The starting design was a 66-residue helical minibinder that laid its first two helices against the target, gamma-glutamylcyclotransferase.

Target sequence: MANSGCKDVTGPDEESFLYFAYGSNLLTERIHLRNPSAAFFCVARLQDFKLDFGNSQGKTSQTWHGGIATIFQSPGDEVWGVVWKMNKSNLNSLDEQEGVKSGMYVVIEVKVATQEGREITCRSYLMTNYESAPPSPQYKKVEKEMSHCLSESGKSPLQAQDKNVG

Starting binder: LSETFEILLDLFLEAPKKISSKKDRIKLFMKFNRFQVVYKKYSKKEAISIFKKIIKEHLEEVRRKQ

In silico complex, binder last:
Amino acid sequence: MANSGCKDVTGPDEESFLYFAYGSNLLTERIHLRNPSAAFFCVARLQDFKLDFGNSQGKTSQTWHGGIATIFQSPGDEVWGVVWKMNKSNLNSLDEQEGVKSGMYVVIEVKVATQEGREITCRSYLMTNYESAPPSPQYKKVEKEMSHCLSESGKSPLQAQDKNVG
Amino acid sequence: LSETFEILLDLFLEAPKKISSKKDRIKLFMKFNRFQVVYKKYSKKEAISIFKKIIKEHLEEVRRKQ
Repeated sequence: MANSGCKDVTGPDEESFLYFAYGSNLLTERIHLRNPSAAFFCVARLQDFKLDFGNSQGKTSQTWHGGIATIFQSPGDEVWGVVWKMNKSNLNSLDEQEGVKSGMYVVIEVKVATQEGREITCRSYLMTNYESAPPSPQYKKVEKEMSHCLSESGKSPLQAQDKNVG
Repeated sequence: LSETFEILLDLFLEAPKKISSKKDRIKLFMKFNRFQVVYKKYSKKEAISIFKKIIKEHLEEVRRKQ
């Protein structure tokens, strides 16, 4: 079946895949609503992408009252997220949840870095046709904490030395 | 989302503001995600009390490393 030019077929990777989430599925409470077997794998960084929020063309009337998360290529920027280990039997369901057939999100493959610096390949999703919009209230809450983390990792060398306030 | 979860989320979002280390903020985020798996087996009062204790112990652990 696979030859040496394909990935090895050994180990649990044959029955599972990795999913990189950067929006509502950062929270176990959210991903487990429709993916109860999703297992936390790690926190990871996607280099050269930037987080944005938007409404897919005529597709945002569901339960959302604001933009939903997406990413786009942006050299020098980064996106932090959670990697979930998923059973391959759930792959079609996840694509359906992300509205792949209706064109809400498209599937992409991304390489993300673990906190230890190892690169892992993950399935993820982005919107190619959307109108930018402010995030929903719940994304805004979680995003503030992730923005703080990104700021410290990329922008402010003095975050760990906040002693001059005291 | 449940009323209980929204209270847990609000409690979580305040705690990282007291933690300067990114590693320690991520550790608390992971503890919050783990608690999200189990909190529904507790009453609202119990879940809130348990999570407050998780946060308190984490903050104490962080302070002892400084």

On helix 1, the binder's F5 rested on target E29, L13 lay against target K141 and E145, and D10 formed a salt bridge with K141. On helix 2, I26, F29 and M30 covered a largely nonpolar patch including target V43, V82 and F40, while N33, Q36, Y39 and K40 made polar contacts around target T28 and E29.

None of these binders was made or tested; every structure and binding effect was computed. Each step applied swaps to binder residues in the template, the best design up to that point.

Step 1 combined L13I and Q36N. L13 had leaned on target K141 and E145, and Q36 had hydrogen-bonded to the backbone of target T28 and E29. The binder with both was predicted to be a much weaker hit than the template. It could not be placed reliably. Isoleucine branches closer to the backbone and asparagine is a carbon shorter than glutamine, so either might have spoiled the fit.

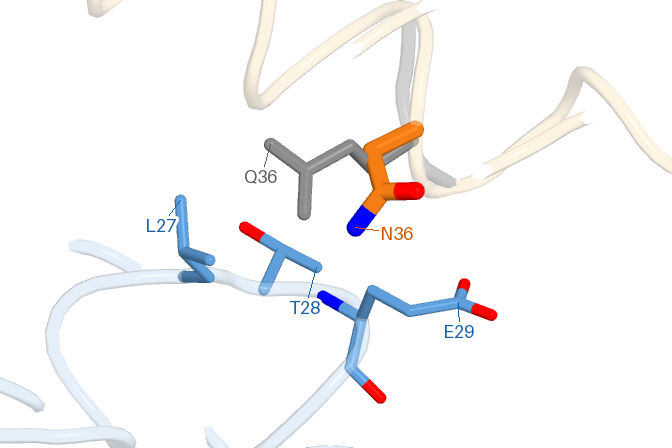
Q36N overlaid on the template's pose near target L27, T28 and E29, with the old side chain gray, the new one orange and target residues blue. The close-ups each come from a single predicted structure, whose polar contacts are dashed; a bond that most other predictions lack is treated as absent in the text.

Step 2 paired F5N with K22Q. F5 had rested on target E29, while K22 only grazed target W80 and E152. The variant showed a predicted loss of affinity. N5 hydrogen-bonded to E29, and Q22 settled against W80, S151 and E152 and bonded to the target's L150 backbone. However, the binder's N33 and Q36 each lost a backbone hydrogen bond, which may have outweighed those additions.

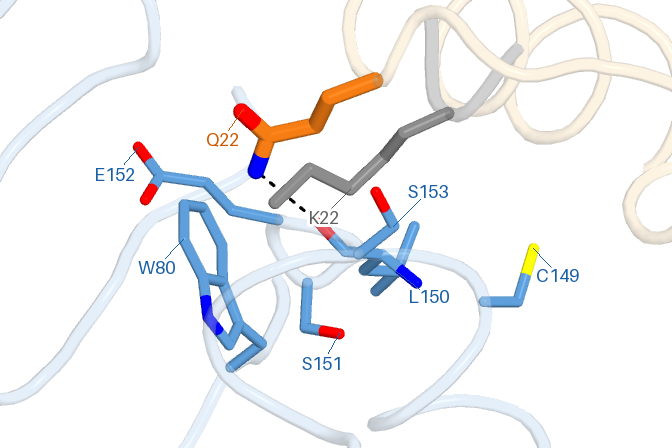
K22Q beside target W80, L150, S151 and E152.

Step 3 tried N33Q alone, at a residue hydrogen-bonded to both the side chain and backbone of target T28. Predicted binding afterward was weaker. Q33 bonded to the backbone of target L26 instead, suggesting that the longer side chain overshot T28.

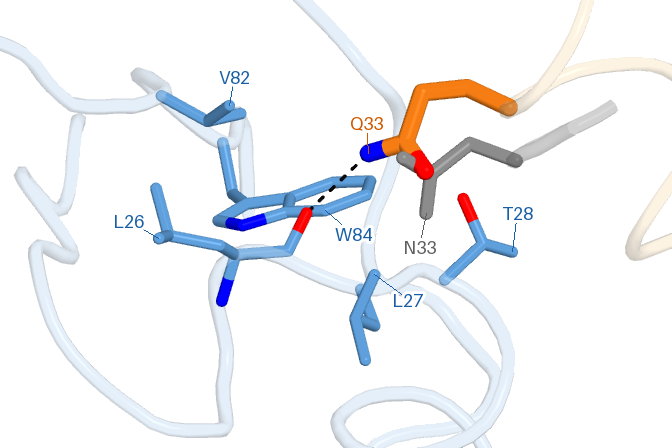
N33Q near target L26, L27 and T28.

Step 4 made F5M and N33D, changing the ring on target E29 and the amide on target T28. This binder was a far weaker predicted hit, with no dependable pose. Aspartate keeps asparagine's shape but cannot donate a side-chain hydrogen bond, a plausible cost, though the lost ring could also have mattered.

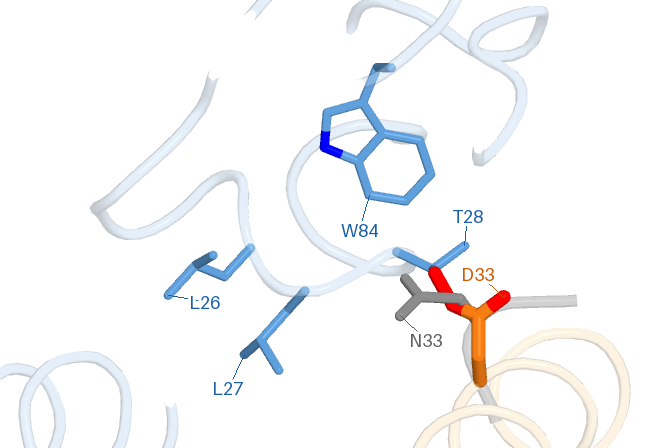
N33D near target L26, T28 and W84.

Step 5 was L9T, at a leucine that just brushed target K141. Predicted affinity fell. T9 held no lasting contact with the target. Threonine is smaller and less suited to helices, so it may have weakened local packing or helix 1 itself.

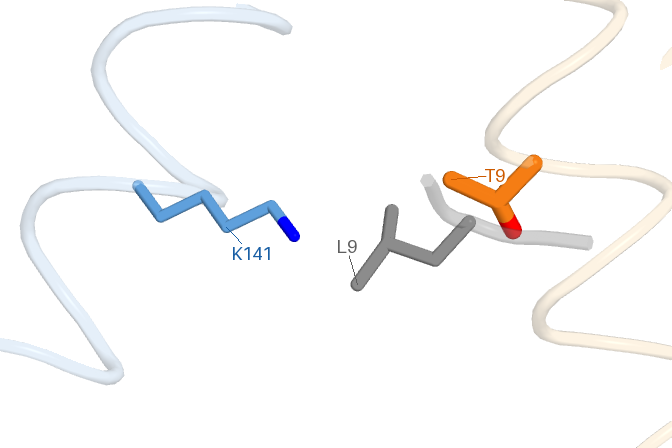
L9T near target K141.

Step 6 joined F5N to M30A, altering the residues that lay against target E29 and F40, respectively. Modelled binding was much weaker, and the binder's position became uncertain. Both swaps removed nonpolar bulk, and alanine probably left the target's F40 ring less covered.

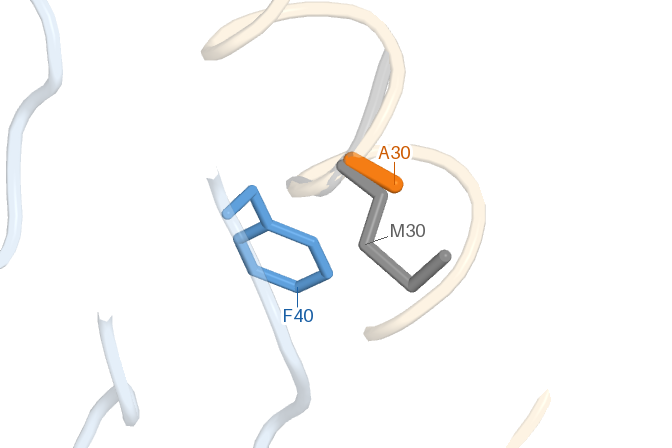
M30A overlaid on the template's pose beside target F40.

Step 7 tested K22Q by itself, replacing the lysine that skimmed target W80 and E152. The binder was predicted to be a stronger hit and became the template. Q22 again nestled against W80, S151 and E152 and hydrogen-bonded to the L150 backbone. A neutral amide seemed to suit this loop, and separating the swaps pointed to F5N as the liability in step 2.

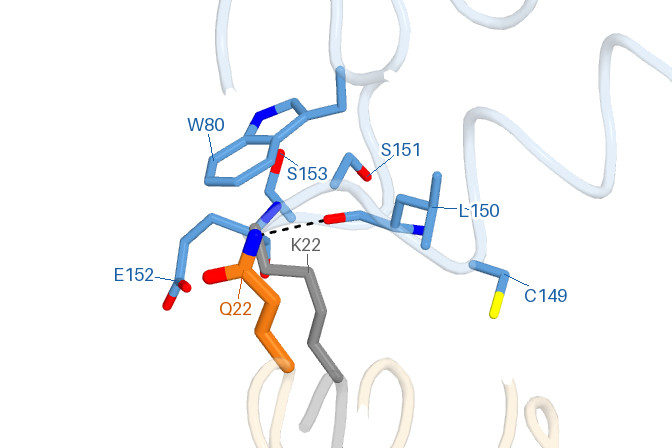
K22Q among target W80, L150, S151 and E152.

Step 8 introduced F5L and R25H. In the new template, F5 touched target L27 and E29, and R25 hydrogen-bonded to the backbone of target C149 and S151. The variant suffered a large predicted affinity loss and had no trustworthy pose. Histidine lacks arginine's reach and leucine lacks the aromatic face, so either could have been responsible.

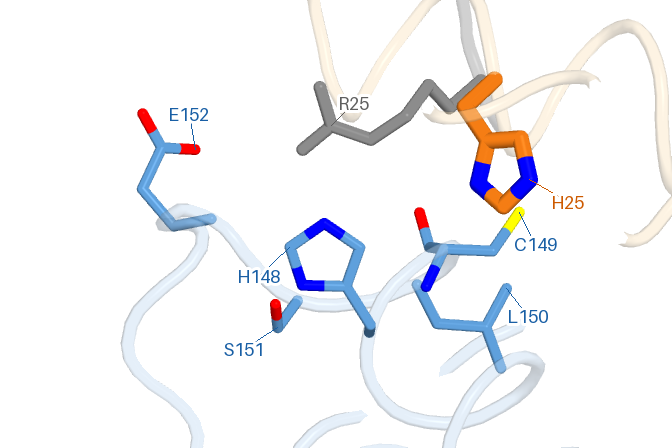
R25H overlaid on the template's pose near target C149 and S151.

Step 9 combined L9R and Q22R. L9 lay at the fringe of target V142 and M146, and Q22 sat between target W80 and the loop around S151. Computed binding was far weaker. The binder adopted a different pose, with R9 against target W80 and salt-bridged to E78, and R22 on target F40. The long, charged side chains may have fitted the original site poorly.

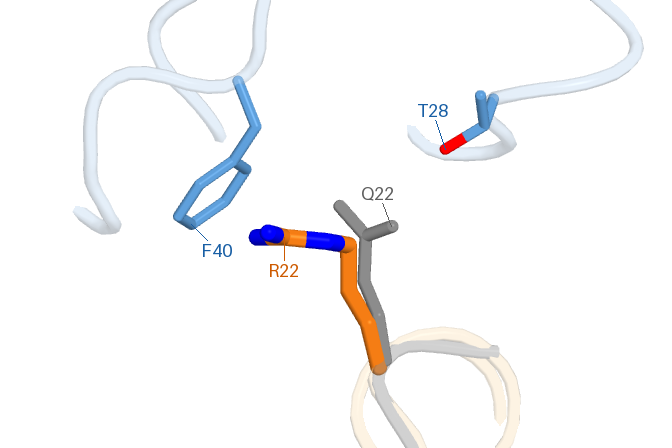
Q22R near target T28 and F40, with the old binder laid onto the new pose.

Step 10 made L13F and K23H, where L13 rested on target E145 and K23 lightly touched target Q115. The resulting binder was a much weaker predicted hit and could not be positioned with confidence. A rigid ring at 13 may have crowded the target helix, although K23H was not tested separately.

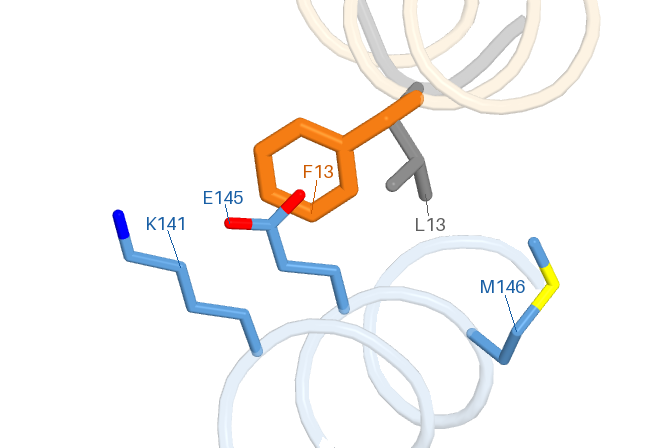
L13F overlaid on the template's pose near target K141, E145 and M146.

Step 11 brought F5R and L13W, changing the contacts with target L27 and E29 and with target E145. Predicted affinity dropped sharply, and no clear binding mode emerged. Arginine might have paired with E29 in principle, but it sacrificed the ring, while tryptophan was perhaps too bulky. Along with the isoleucine and phenylalanine variants, this hinted that position 13 needed leucine's particular shape.

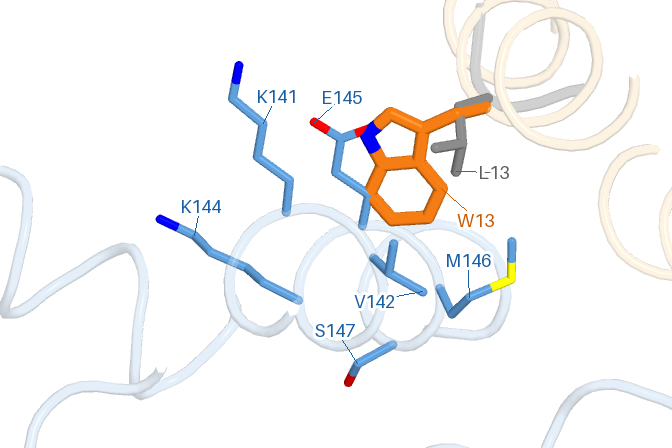
L13W overlaid on the template's pose near target K141, E145 and M146.

Step 12 paired P16V with E57D. P16 touched target C149, whereas E57, on helix 3, had no steady partner on the target. Binding was predicted to be stronger, and both swaps entered the template. V16 still touched C149 and D57 stayed out of contact, so the contacts did not explain the gain. Replacing proline restores a backbone NH and may have steadied helix 1, but neither swap was isolated.

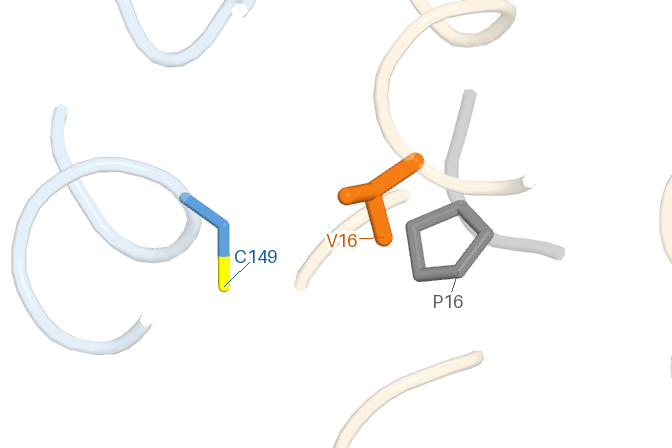
P16V beside target C149.

Step 13 tried Q22R with Q36L, replacing glutamines that hydrogen-bonded to the target backbone at L150 and at T28 and E29, respectively. This binder was predicted to be a far weaker hit. R22 formed a salt bridge with target E152, L36 still touched T28, and binder F32 closed on target L27. Yet both glutamines' backbone bonds were gone, as was the contact from 22 to W80, and the salt bridge apparently could not compensate.

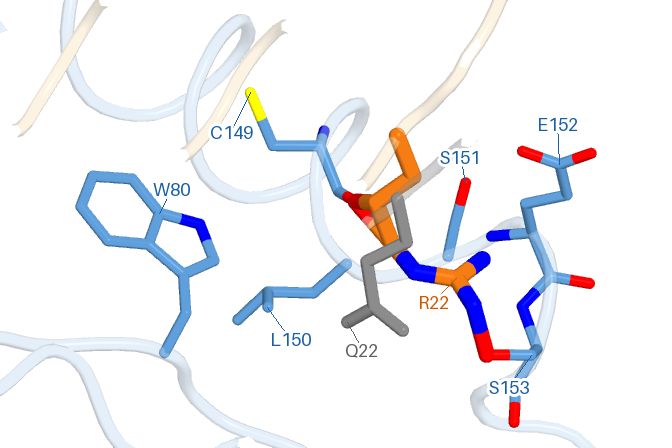
Q22R near target W80, L150 and E152.

Step 14 repeated N33Q on the current template, where N33 still bonded to target T28. The predicted affinity loss was large, and this time the pose was unreliable. Seen in two backgrounds, the penalty suggested that asparagine's length mattered as well as its amide.

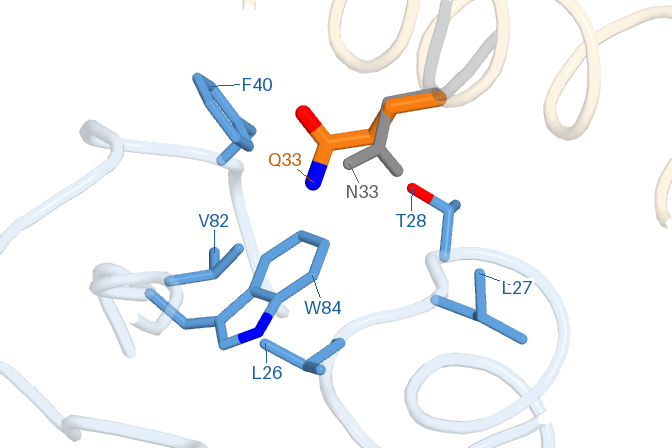
N33Q overlaid on the template's pose near target L26, T28 and F40.

Step 15 was F32W, at a residue in glancing contact with target L27. Modelled binding became much weaker. W32 found no steady partner, the pose shifted, and the binder's V16 and F29 lost touch with target C149 and V43, respectively. The larger ring probably disturbed how the helices sat together on the target.

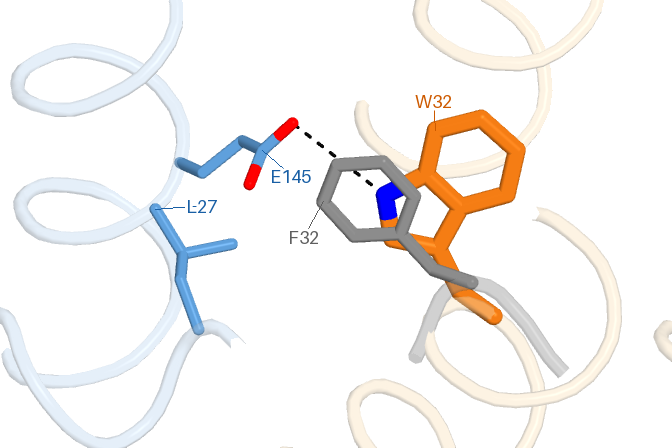
F32W near target L27 and E145.

Step 16 combined K17A and F29H. K17 scarcely reached target S156, while F29 nestled among target V43, V82, M146 and L150. The binder was a much weaker predicted hit, without a credible pose. A polar histidine in that greasy pocket was the likelier cause, though K17A could not be cleared.

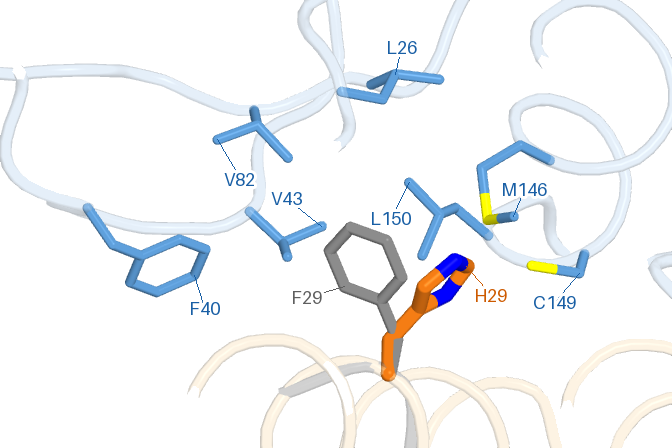
F29H overlaid on the template's pose among target V43, V82, M146 and L150.

Step 17 made S2A and M30E. S2 grazed target E29, and M30 lay on target F40. The variant gave a predicted affinity gain and became the template. A2 had no stable target contact, and binder L1 left target R30. E30 stayed against F40, which the binder's F29 and N33 now also touched, while F32 met target L27. Glutamate's methylene groups may have preserved packing that alanine could not offer, but the credit could not be divided between the swaps.

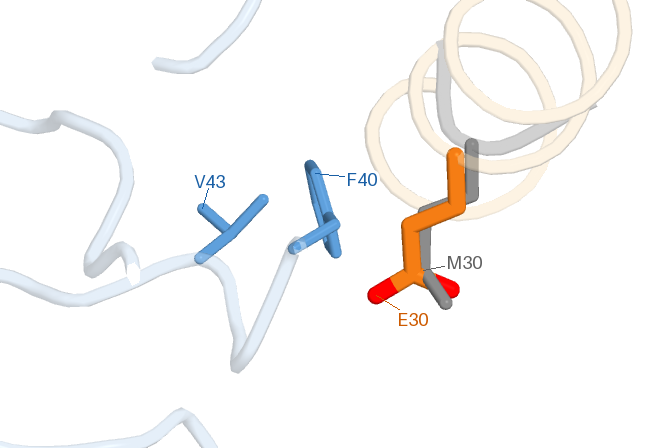
M30E beside target F40 and V43.

That design was the best overall. Carrying S2A, P16V, K22Q, M30E and E57D, it was predicted to bind far better than the start, with a confidently modelled interface.

Final binder: LAETFEILLDLFLEAVKKISSQKDRIKLFEKFNRFQVVYKKYSKKEAISIFKKIIKDHLEEVRRKQ

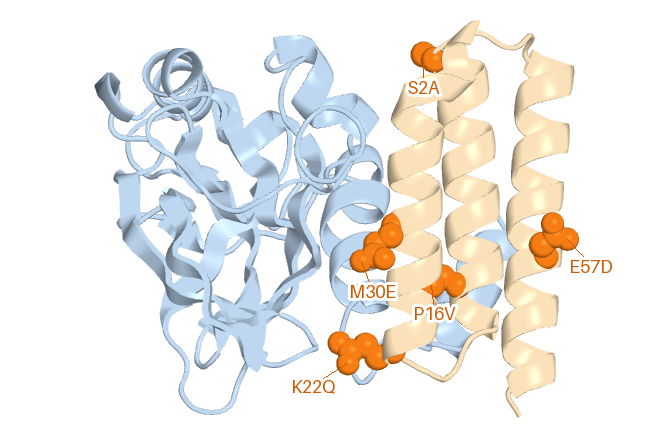
The final complex, with the target pale blue, the binder pale orange and side chains that differ from the start as orange spheres.

For this target, the predictions favored a nonpolar center with well-fitted polar edges. The binder's F29 filled the pocket formed by target L26, F40, V43, V82, M146 and L150, with I26 alongside and a side chain at 30 long enough to lie on F40. Binder L9, F12, L13 and V16 lined the target helix from K141 to C149, where D10 added a salt bridge. Phenylalanines at 5 and 32 covered target L27.

At one edge, the favored binder used asparagine at 33 and glutamine at 36 to hydrogen-bond around target T28, with Y39 and K40 engaging target E29. At the other, glutamine at 22 and arginine at 25 held the target backbone from C149 to E152.

The clearest things to avoid, each predicted to hurt on its own, were glutamine at 33, tryptophan at 32 and threonine at 9. Paired swaps also argued, less directly, against replacing F5, L13, R25 or Q36, putting arginine at 22, trimming 30 to alanine or making 29 polar.